Mutating a helical minibinder against the fritz homolog

The target was the WD repeat-containing and planar cell polarity effector protein fritz homolog, or possibly one domain of it. Its site lay near the end of the chain, a mostly helical surface of aromatic and aliphatic side chains interspersed with charged ones.

Target sequence: ALSGGQLGPGELLQQRLRCGQVDQALGILGAMEWSTMGTECYRALTSVTDYLLRLELDQTREAQLEAALGVFYVPPRPLSDSVVLEYRGPISKYARRFFHHLLRHQRFEKAFLLAVDIGARDLFMV

Starting binder, 92 residues: MADWFLRKIARLLRKFAELYPEDYDLFIYAAEQIDKEIGSPDAFDSIIEFFAKLRRNPNISYVPEILKEAIEIFKEFIEKAEEDEDFEDEED

Modelled complex:
């Protein structure tokens, strides 16, 4: 039985972020189950992406943002339709912030390919 | 303004239809869908679907070239939107 004193994956992920250990936070995020912990997965994903988006974009943070958003947009195991429907809207706000950061840093190739690869027509409409 | 971008992409597709007649129908179908859907968000879905298909087949000889040209049109579109905003914001 799990004790109430052990950190859940969401709390552990937040701890890793506070220490600047983004790659470890991404590992935790990738191991979380959307089917049973959808709300926690969403909070974890948005925490990682928000953390990175508040920092100046560079090649490392670009790759980390792609990995974080990829958990939802390019999952190794398909997410259920209900999970996609519930979280696509809220998550697209973070994808849009990333897109605009890419444009501001003149990363036009990456921005174009982001919109194509994640299938988000709304990135072109704003 | 968005119509301008969509029309340039459709024109690019028609250019490649002429250059690569083995995929003429592929390019023409996509160009016609974009033209039909101008004024609707569906036109962007048509662009996304076409280029996503090409991205899954990167070994086709024309894929790097058409992507490069599409990205240049996209860059021009973004820069033109920024110029129009700056011009309209000018305080004379």
């Amino acid at each position: 039985a799990l004790s109430g004193g052990q950190l859940g994956p969401g709390e552990l992920l937040q701890q890793r972020l506070r220490c600047g250990q983004v790659d470890q936070a991404l590992g935790i995020l990738g191991a979380m189950e959307w089917s049973t912990m959808g709300t926690e997965c969403y909070r974890a994903l948005t925490s990682v992406t928000d953390y990175l988006l508040r920092l100046e974009l560079d090649q490392t943070r670009e790759a980390q943002l792609e990995a974080a958003l990829g958990v939802f947009y390019v999952p190794p195991r398909p997410l259920s339709d209900s999970v996609v429907l519930e979280y696509r809207g809220p998550i697209s706000k973070y994808a849009r912030r990333f897109f605009h950061h890419l444009l501001r840093h003149q990363r036009f190739e990456k921005a174009f390919l982001l919109a194509v690869d994640i299938g988000a027509r709304d990135l072109f409409m704003v | 303004m968005a119509d301008w971008f969509l029309r340039k992409i459709a024109r690019l597709l028609r250019k490649f239809a002429e250059l690569y007649p083995e995929d003429y129908d592929l390019f023409i179908y996509a160009a016609e869908q974009i033209d039909k859907e101008i004024g609707s968000p569906d036109a962007f879905d048509s662009i996304i679907e076409f280029f996503a298909k090409l991205r899954r087949n990167p070994n086709i000889s024309y894929v790097p070239e058409i992507l490069k040209e599409a990205i240049e049109i996209f860059k021009e579109f973004i820069e033109k939107a920024e110029e129009d905003e700056d011009f309209e914001d000018e305080e004379d």

The binder met the site with its third and fourth helices, facing the target's Phe108, Phe112, Val116, Arg121 and Phe124, among others. Every structure and every effect on binding described here came from computation, with nothing measured in an experiment. Each step mutated the best binder so far, called the reference, and was compared with it.

1. D42Q with F51V was disfavored by the calculation. The binder's Asp42 had formed a salt bridge with target Arg121, which neutral glutamine could not keep. Valine at 51 still reached the target's Phe112 and Val116, though with less surface to offer, and binder Ala70 lost touch with Phe112. Either mutation could have been responsible.

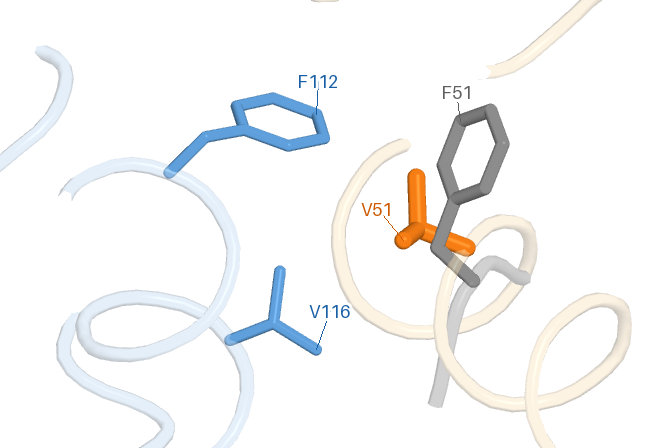
F51V beside target Phe112 and Val116, with the old side chain gray, the new one orange and target residues blue. In every panel, a dashed line is a polar contact in that particular model; the description keeps to bonds found in a majority of the models.

2. The calculation disfavored P41R with R55F. Binder Pro41 had rested against target Arg121 and Met125, whereas arginine put a positive charge near the target's Arg96. Phenylalanine at 55 kept the contact with target Leu113 and added Val116, but gave up the salt bridge to Asp117. Both electrostatic changes were plausible costs.

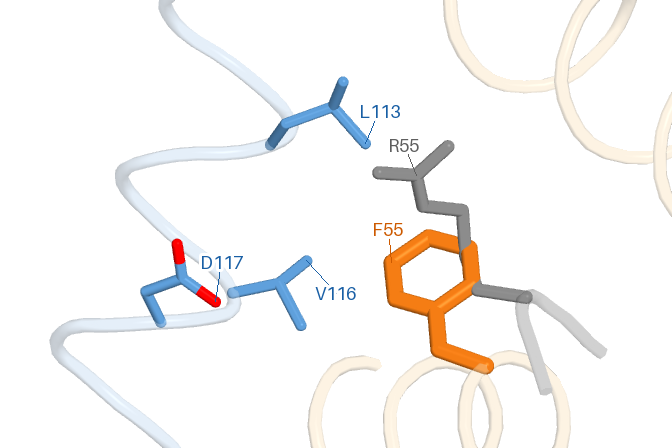
R55F with target Leu113, Val116 and Asp117.

3. R55Y with L67V was strongly disfavored. Binder Arg55 had paired with target Asp117, while Leu67 only grazed the target's Phe112 and Leu113. The variant could not be placed reliably, so its contacts were unknown. Losing the charge at 55 was again a possible cause, though it was not tested alone.

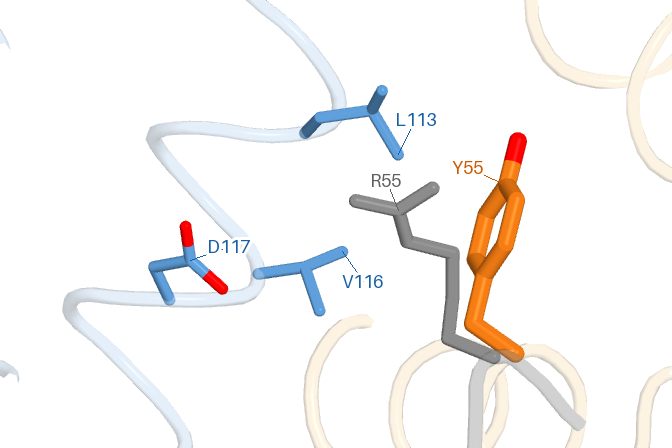
R55Y near target Leu113, Val116 and Asp117.

4. K68R with I71G was favored by the calculation and became the reference. Arginine at 68 brushed target Glu109, where lysine had made no lasting contact. Glycine gave up Ile71's packing against the target's Glu109 and Phe112, but binder Phe5 and Ile47 now reached Phe112. The binder's Pro41 also gained a backbone hydrogen bond to target Arg121, as Asp42 lost its salt bridge. Removing bulk may have let the helices settle differently, but neither mutation could be credited separately.

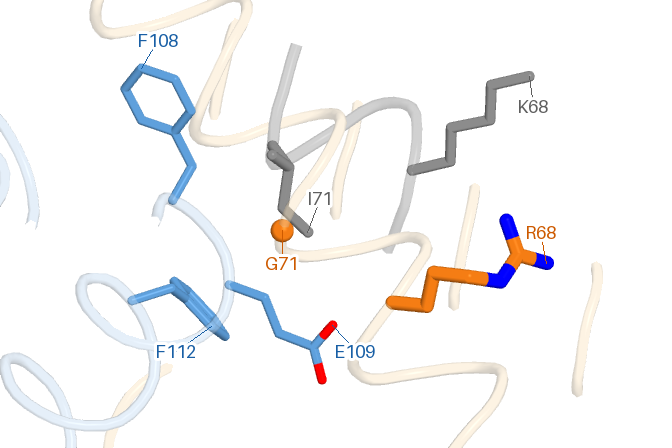
I71G and K68R with target Phe108, Glu109 and Phe112.

5. F74Q with A81F was heavily disfavored. Binder Phe74 had nestled among the target's Phe99, Phe108, Ala111, Phe112 and Phe124. Glutamine kept only Phe112 and added a hydrogen bond to the backbone of target Leu123, probably poor compensation in such a hydrophobic pocket. Phenylalanine at 81 also lost alanine's contact with target Val126.

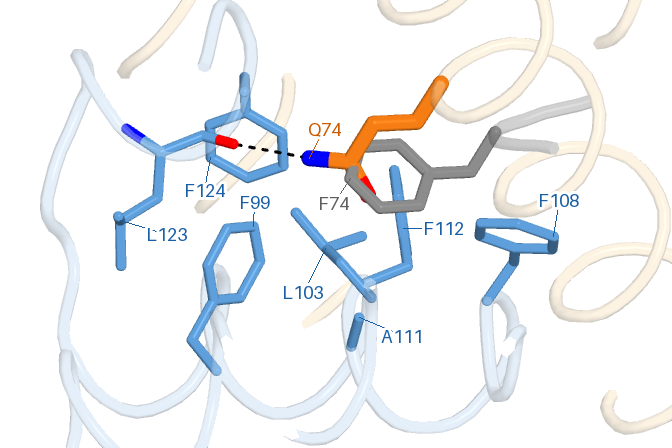
F74Q among target Phe99, Phe108, Phe112, Leu123 and Phe124.

6. The calculation strongly disfavored D42Q with F51D. No dependable model of the complex emerged. Binder Asp42 by now only skimmed target Arg121, so the likelier cause was position 51, where a charged aspartate replaced a ring lying against the target's nonpolar Phe112 and Val116.

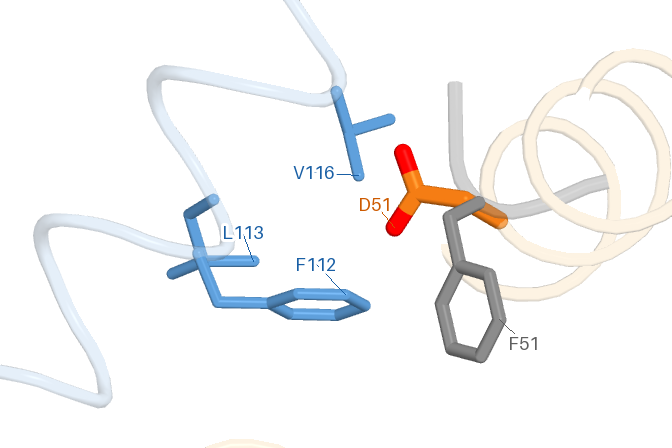
F51D near target Phe112, Leu113 and Val116.

7. D92N left the calculation essentially indifferent and was not kept. This was the binder's last residue, in a loop, and neither aspartate nor asparagine made lasting contact with the target.

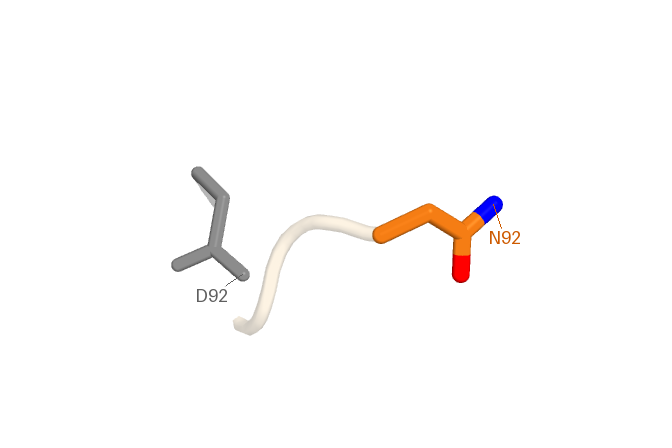
D92N, with the old binder laid onto the new pose and no target residue close enough to draw.

8. D45Y with F74S was sharply disfavored. The pair removed binder Asp45's salt bridge to target Arg121 and put a small polar side chain where Phe74 had filled the aromatic pocket. The binder's placement became uncertain, and the two losses could not be separated.

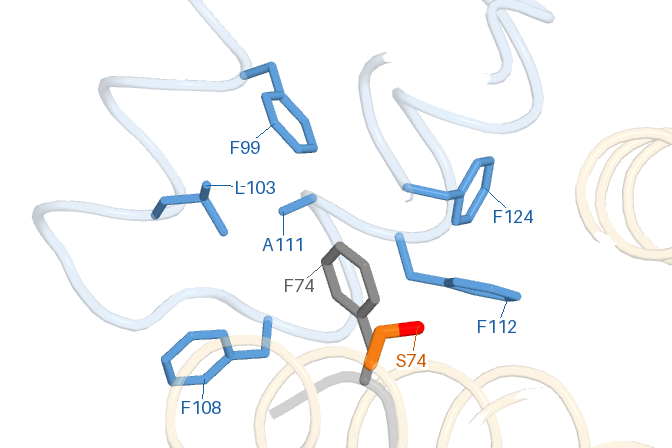
F74S laid onto the reference pose, among target Phe99, Phe108, Phe112 and Phe124.

9. F44K was neither favored nor disfavored, and the reference stood. Binder Phe44 had lain against target Arg121 and Phe124, while lysine lay against Arg121 and Met125. Its hydrocarbon stem presumably supplied enough packing, suggesting that this position did not need a ring.

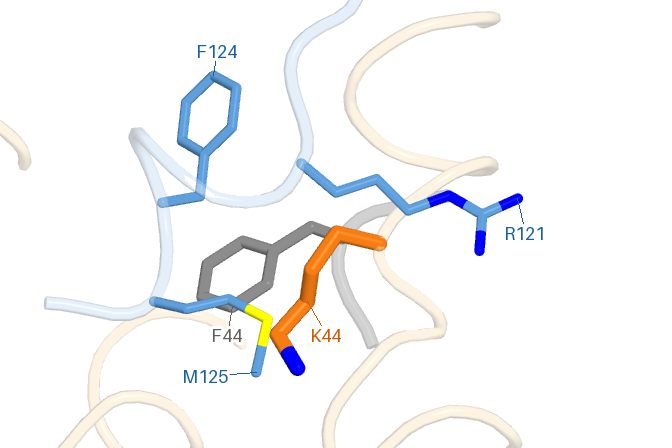
F44K with target Arg121, Phe124 and Met125.

10. F5Y with A43W was disfavored by a wide margin. Binder Phe5 had touched target Phe112 and Phe124, but tyrosine scarcely reached Phe112. Tryptophan at 43 found no stable partner where alanine had grazed target Arg121. The binder shifted, gaining some contacts but losing Ile47's with Phe112 and Phe44's with Phe124. The added bulk may not have fitted the earlier arrangement.

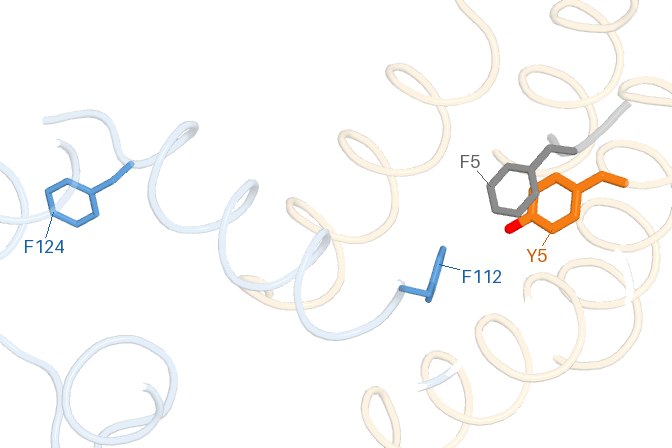
F5Y beside target Phe112 and Phe124.

11. The calculation disfavored I48V with I78F. Valine at 48 kept the contacts with target Gly119 and Phe124 and added Val116. Phenylalanine at 78 stayed against target Leu103 but exchanged Phe108 for Val126. Binder Phe5 also left Phe112, and Pro41 lost its hydrogen bond. These mixed changes did not point to a single cause.

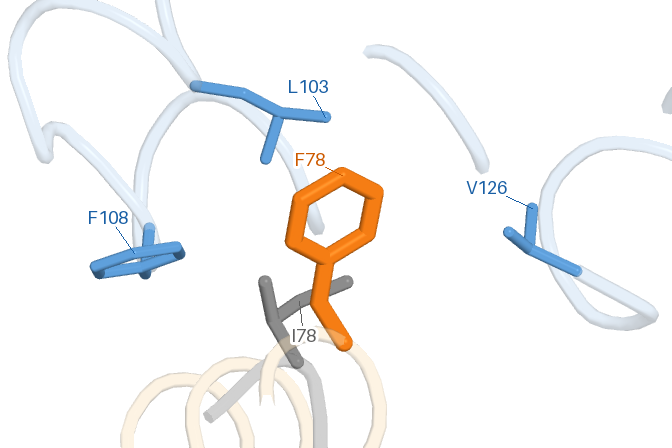
I78F with target Leu103, Phe108 and Val126.

12. F74W, made alone, was disfavored. Tryptophan retained the target's Phe108, Phe112 and Phe124 and hydrogen bonded to the Phe108 backbone, but lost Phe99 and Ala111. Binder Phe77 also came away from Phe124. The pocket apparently selected for shape, since even another aromatic residue fell short of phenylalanine.

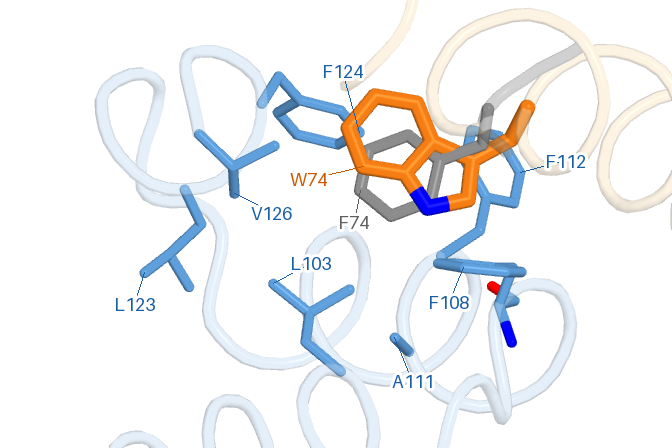
F74W among target Phe108, Ala111, Phe112 and Phe124.

13. A70V with F74I was strongly disfavored by the calculation. Valine at 70 touched target Phe112, as alanine had. Isoleucine at 74 held the target's Phe108 and Phe112 but missed Phe99, Ala111 and Phe124, and binder Ile48 and Phe77 lost Phe124 too. A shorter, branched side chain seemed unable to fill the pocket despite being hydrophobic.

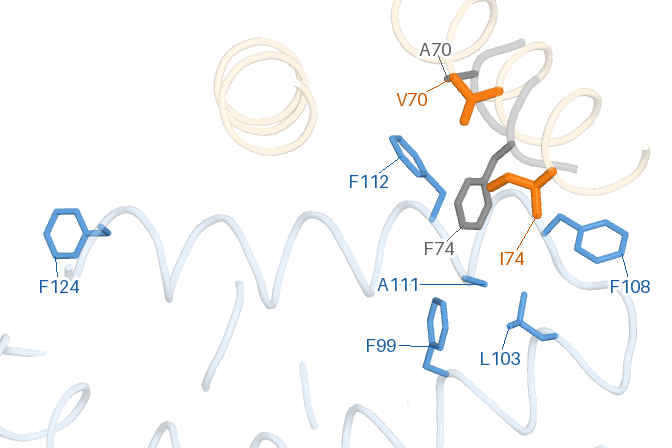
F74I and A70V with target Phe99, Phe108, Phe112 and Phe124.

14. F5V with F74I was also heavily disfavored. Both replaced binder rings had touched the target's Phe112 and Phe124, and without them no trustworthy pose was found. The result fitted the previous step, although valine's share remained unknown.

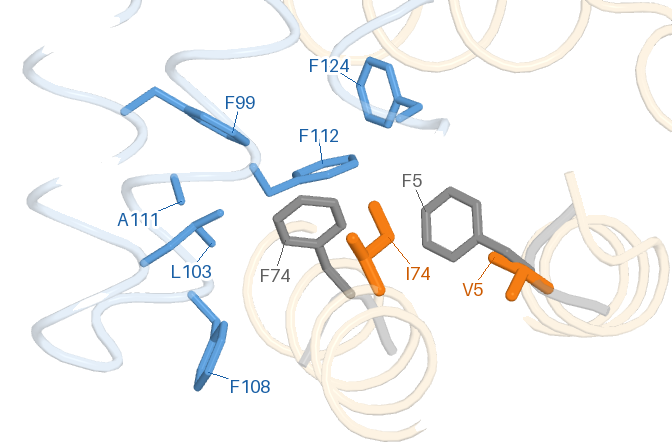
F74I and F5V laid onto the reference pose, near target Phe108, Phe112 and Phe124.

15. The calculation strongly disfavored D45Y with F74N. As in step 8, the binder lost an acidic partner for target Arg121 along with its ring in the pocket, and could not be positioned with confidence. Asparagine, like serine, was probably too small and polar for that hollow.

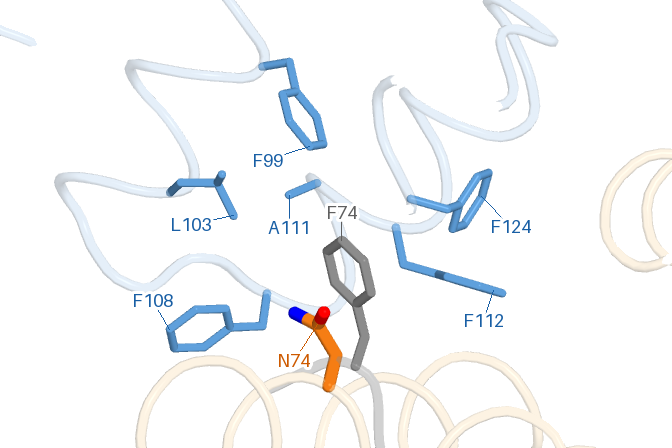
F74N laid onto the reference pose, among target Phe99, Phe108, Phe112 and Phe124.

16. P41A was favored and joined the reference. Proline's backbone hydrogen bond to target Arg121 gave way to alanine's packing against Arg121 and Met125. Binder Asp42 regained its salt bridge with Arg121, although Phe5 lost target Phe112. A small, uncharged residue without proline's constraint may have let this end of the third helix sit better.

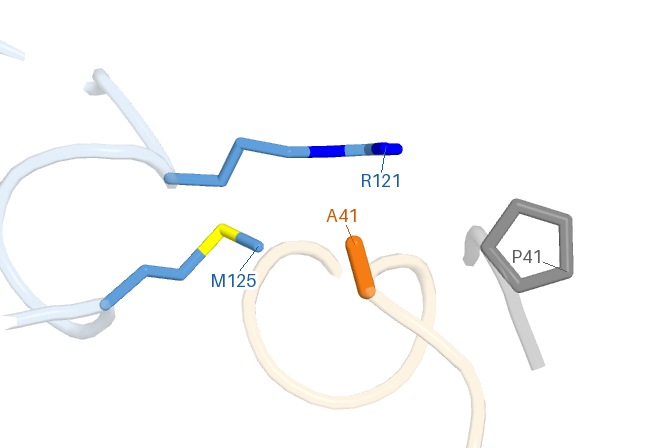
P41A beside target Arg121 and Met125, with the old binder laid onto the new pose.

17. F44V with R55K made no appreciable difference and was not adopted. Valine at 44 kept target Arg121 and Phe124 but lost Met125. Lysine at 55 moved from the target's Val74 to Leu113 and Val116 while preserving the salt bridge to Asp117. Set beside steps 2 and 3, this suggested that positive charge was what counted at 55.

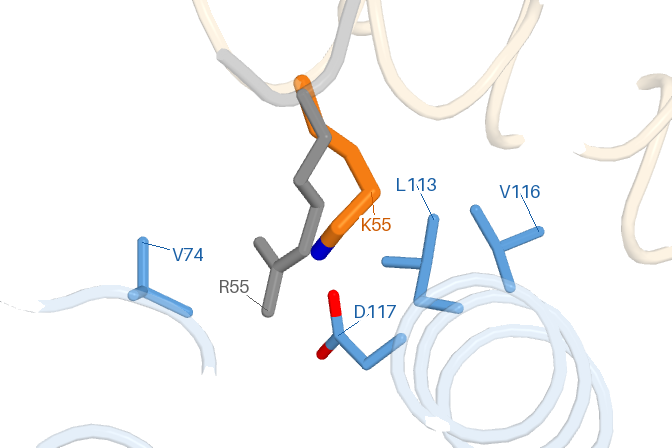
R55K with target Val74, Leu113, Val116 and Asp117.

18. The calculation favored A52Q with F77Y, making this the new reference. Alanine at 52 had hardly reached target Val116, whereas glutamine lay against it and hydrogen bonded to its backbone. Tyrosine at 77 kept phenylalanine's contact with target Phe124, bonded to that residue's backbone and also reached Val126. Each thus added a polar contact without sacrificing packing, though their separate contributions were unknown.

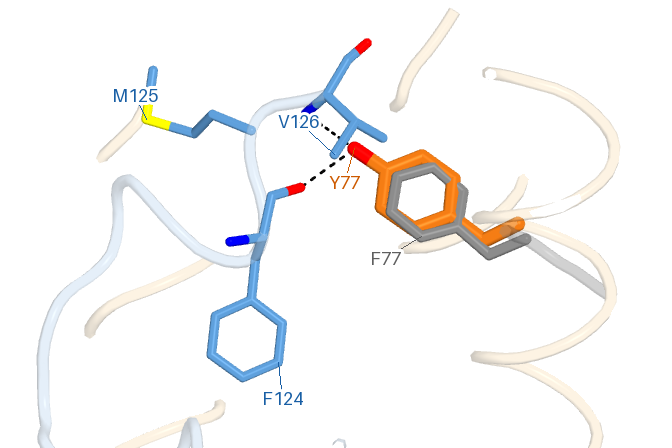
F77Y with target Phe124, Met125 and Val126.

19. F44Y with K75R came out about level in the calculation, leaving the reference unchanged. Tyrosine at 44 touched target Arg121, Phe124 and Met125, just as phenylalanine had. Arginine at 75 lay against target Phe108, as lysine had. Neither conservative exchange found a new partner.

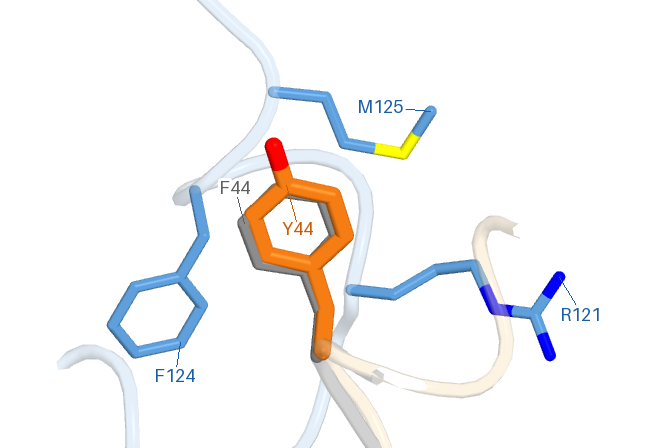
F44Y with target Arg121, Phe124 and Met125.

The best design was the reference from step 18, carrying P41A, A52Q, K68R, I71G and F77Y. The calculation favored it greatly over the starting binder and modelled its interface with confidence.

Final sequence: MADWFLRKIARLLRKFAELYPEDYDLFIYAAEQIDKEIGSADAFDSIIEFFQKLRRNPNISYVPEILREAGEIFKEYIEKAEEDEDFEDEED

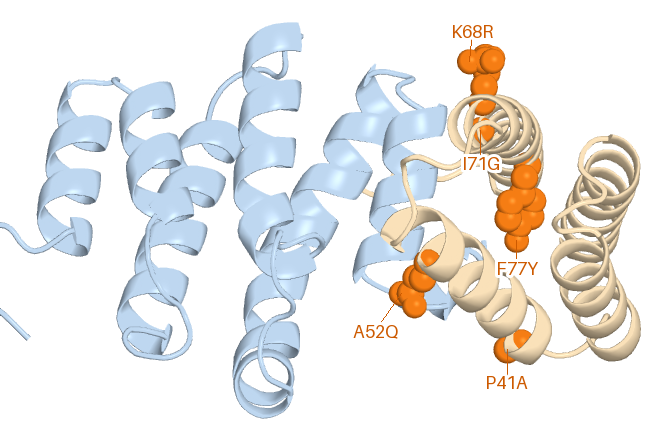
The whole final complex, with the target pale blue, the binder pale orange and side chains that differ from the start as orange spheres.

For this target, the predictions favored a hydrophobic center built on binder Phe74, seated among the target's Phe99, Ala111, Phe112 and Phe124. Every variant that replaced it fared worse, though only tryptophan was tested alone. Around it, the binder's Phe5, Ile47, Ile48, Phe51 and Ile78 covered the target's nonpolar surface, and the preferred design had glycine at 71 together with arginine at 68.

At the edges, the predictions favored complementary charges, with binder Asp42 and Asp45 facing target Arg121, and arginine or lysine at 55 facing target Asp117. They also favored alanine at 41 and the combination of Gln52 and Tyr77, which hydrogen bonded to the target's backbone. Position 44 tolerated quite different side chains. The changes to avoid, judging mostly from paired mutations, were polar or differently shaped residues at 74, small or charged ones at 51, a positive charge at 41 and the loss of those salt bridges.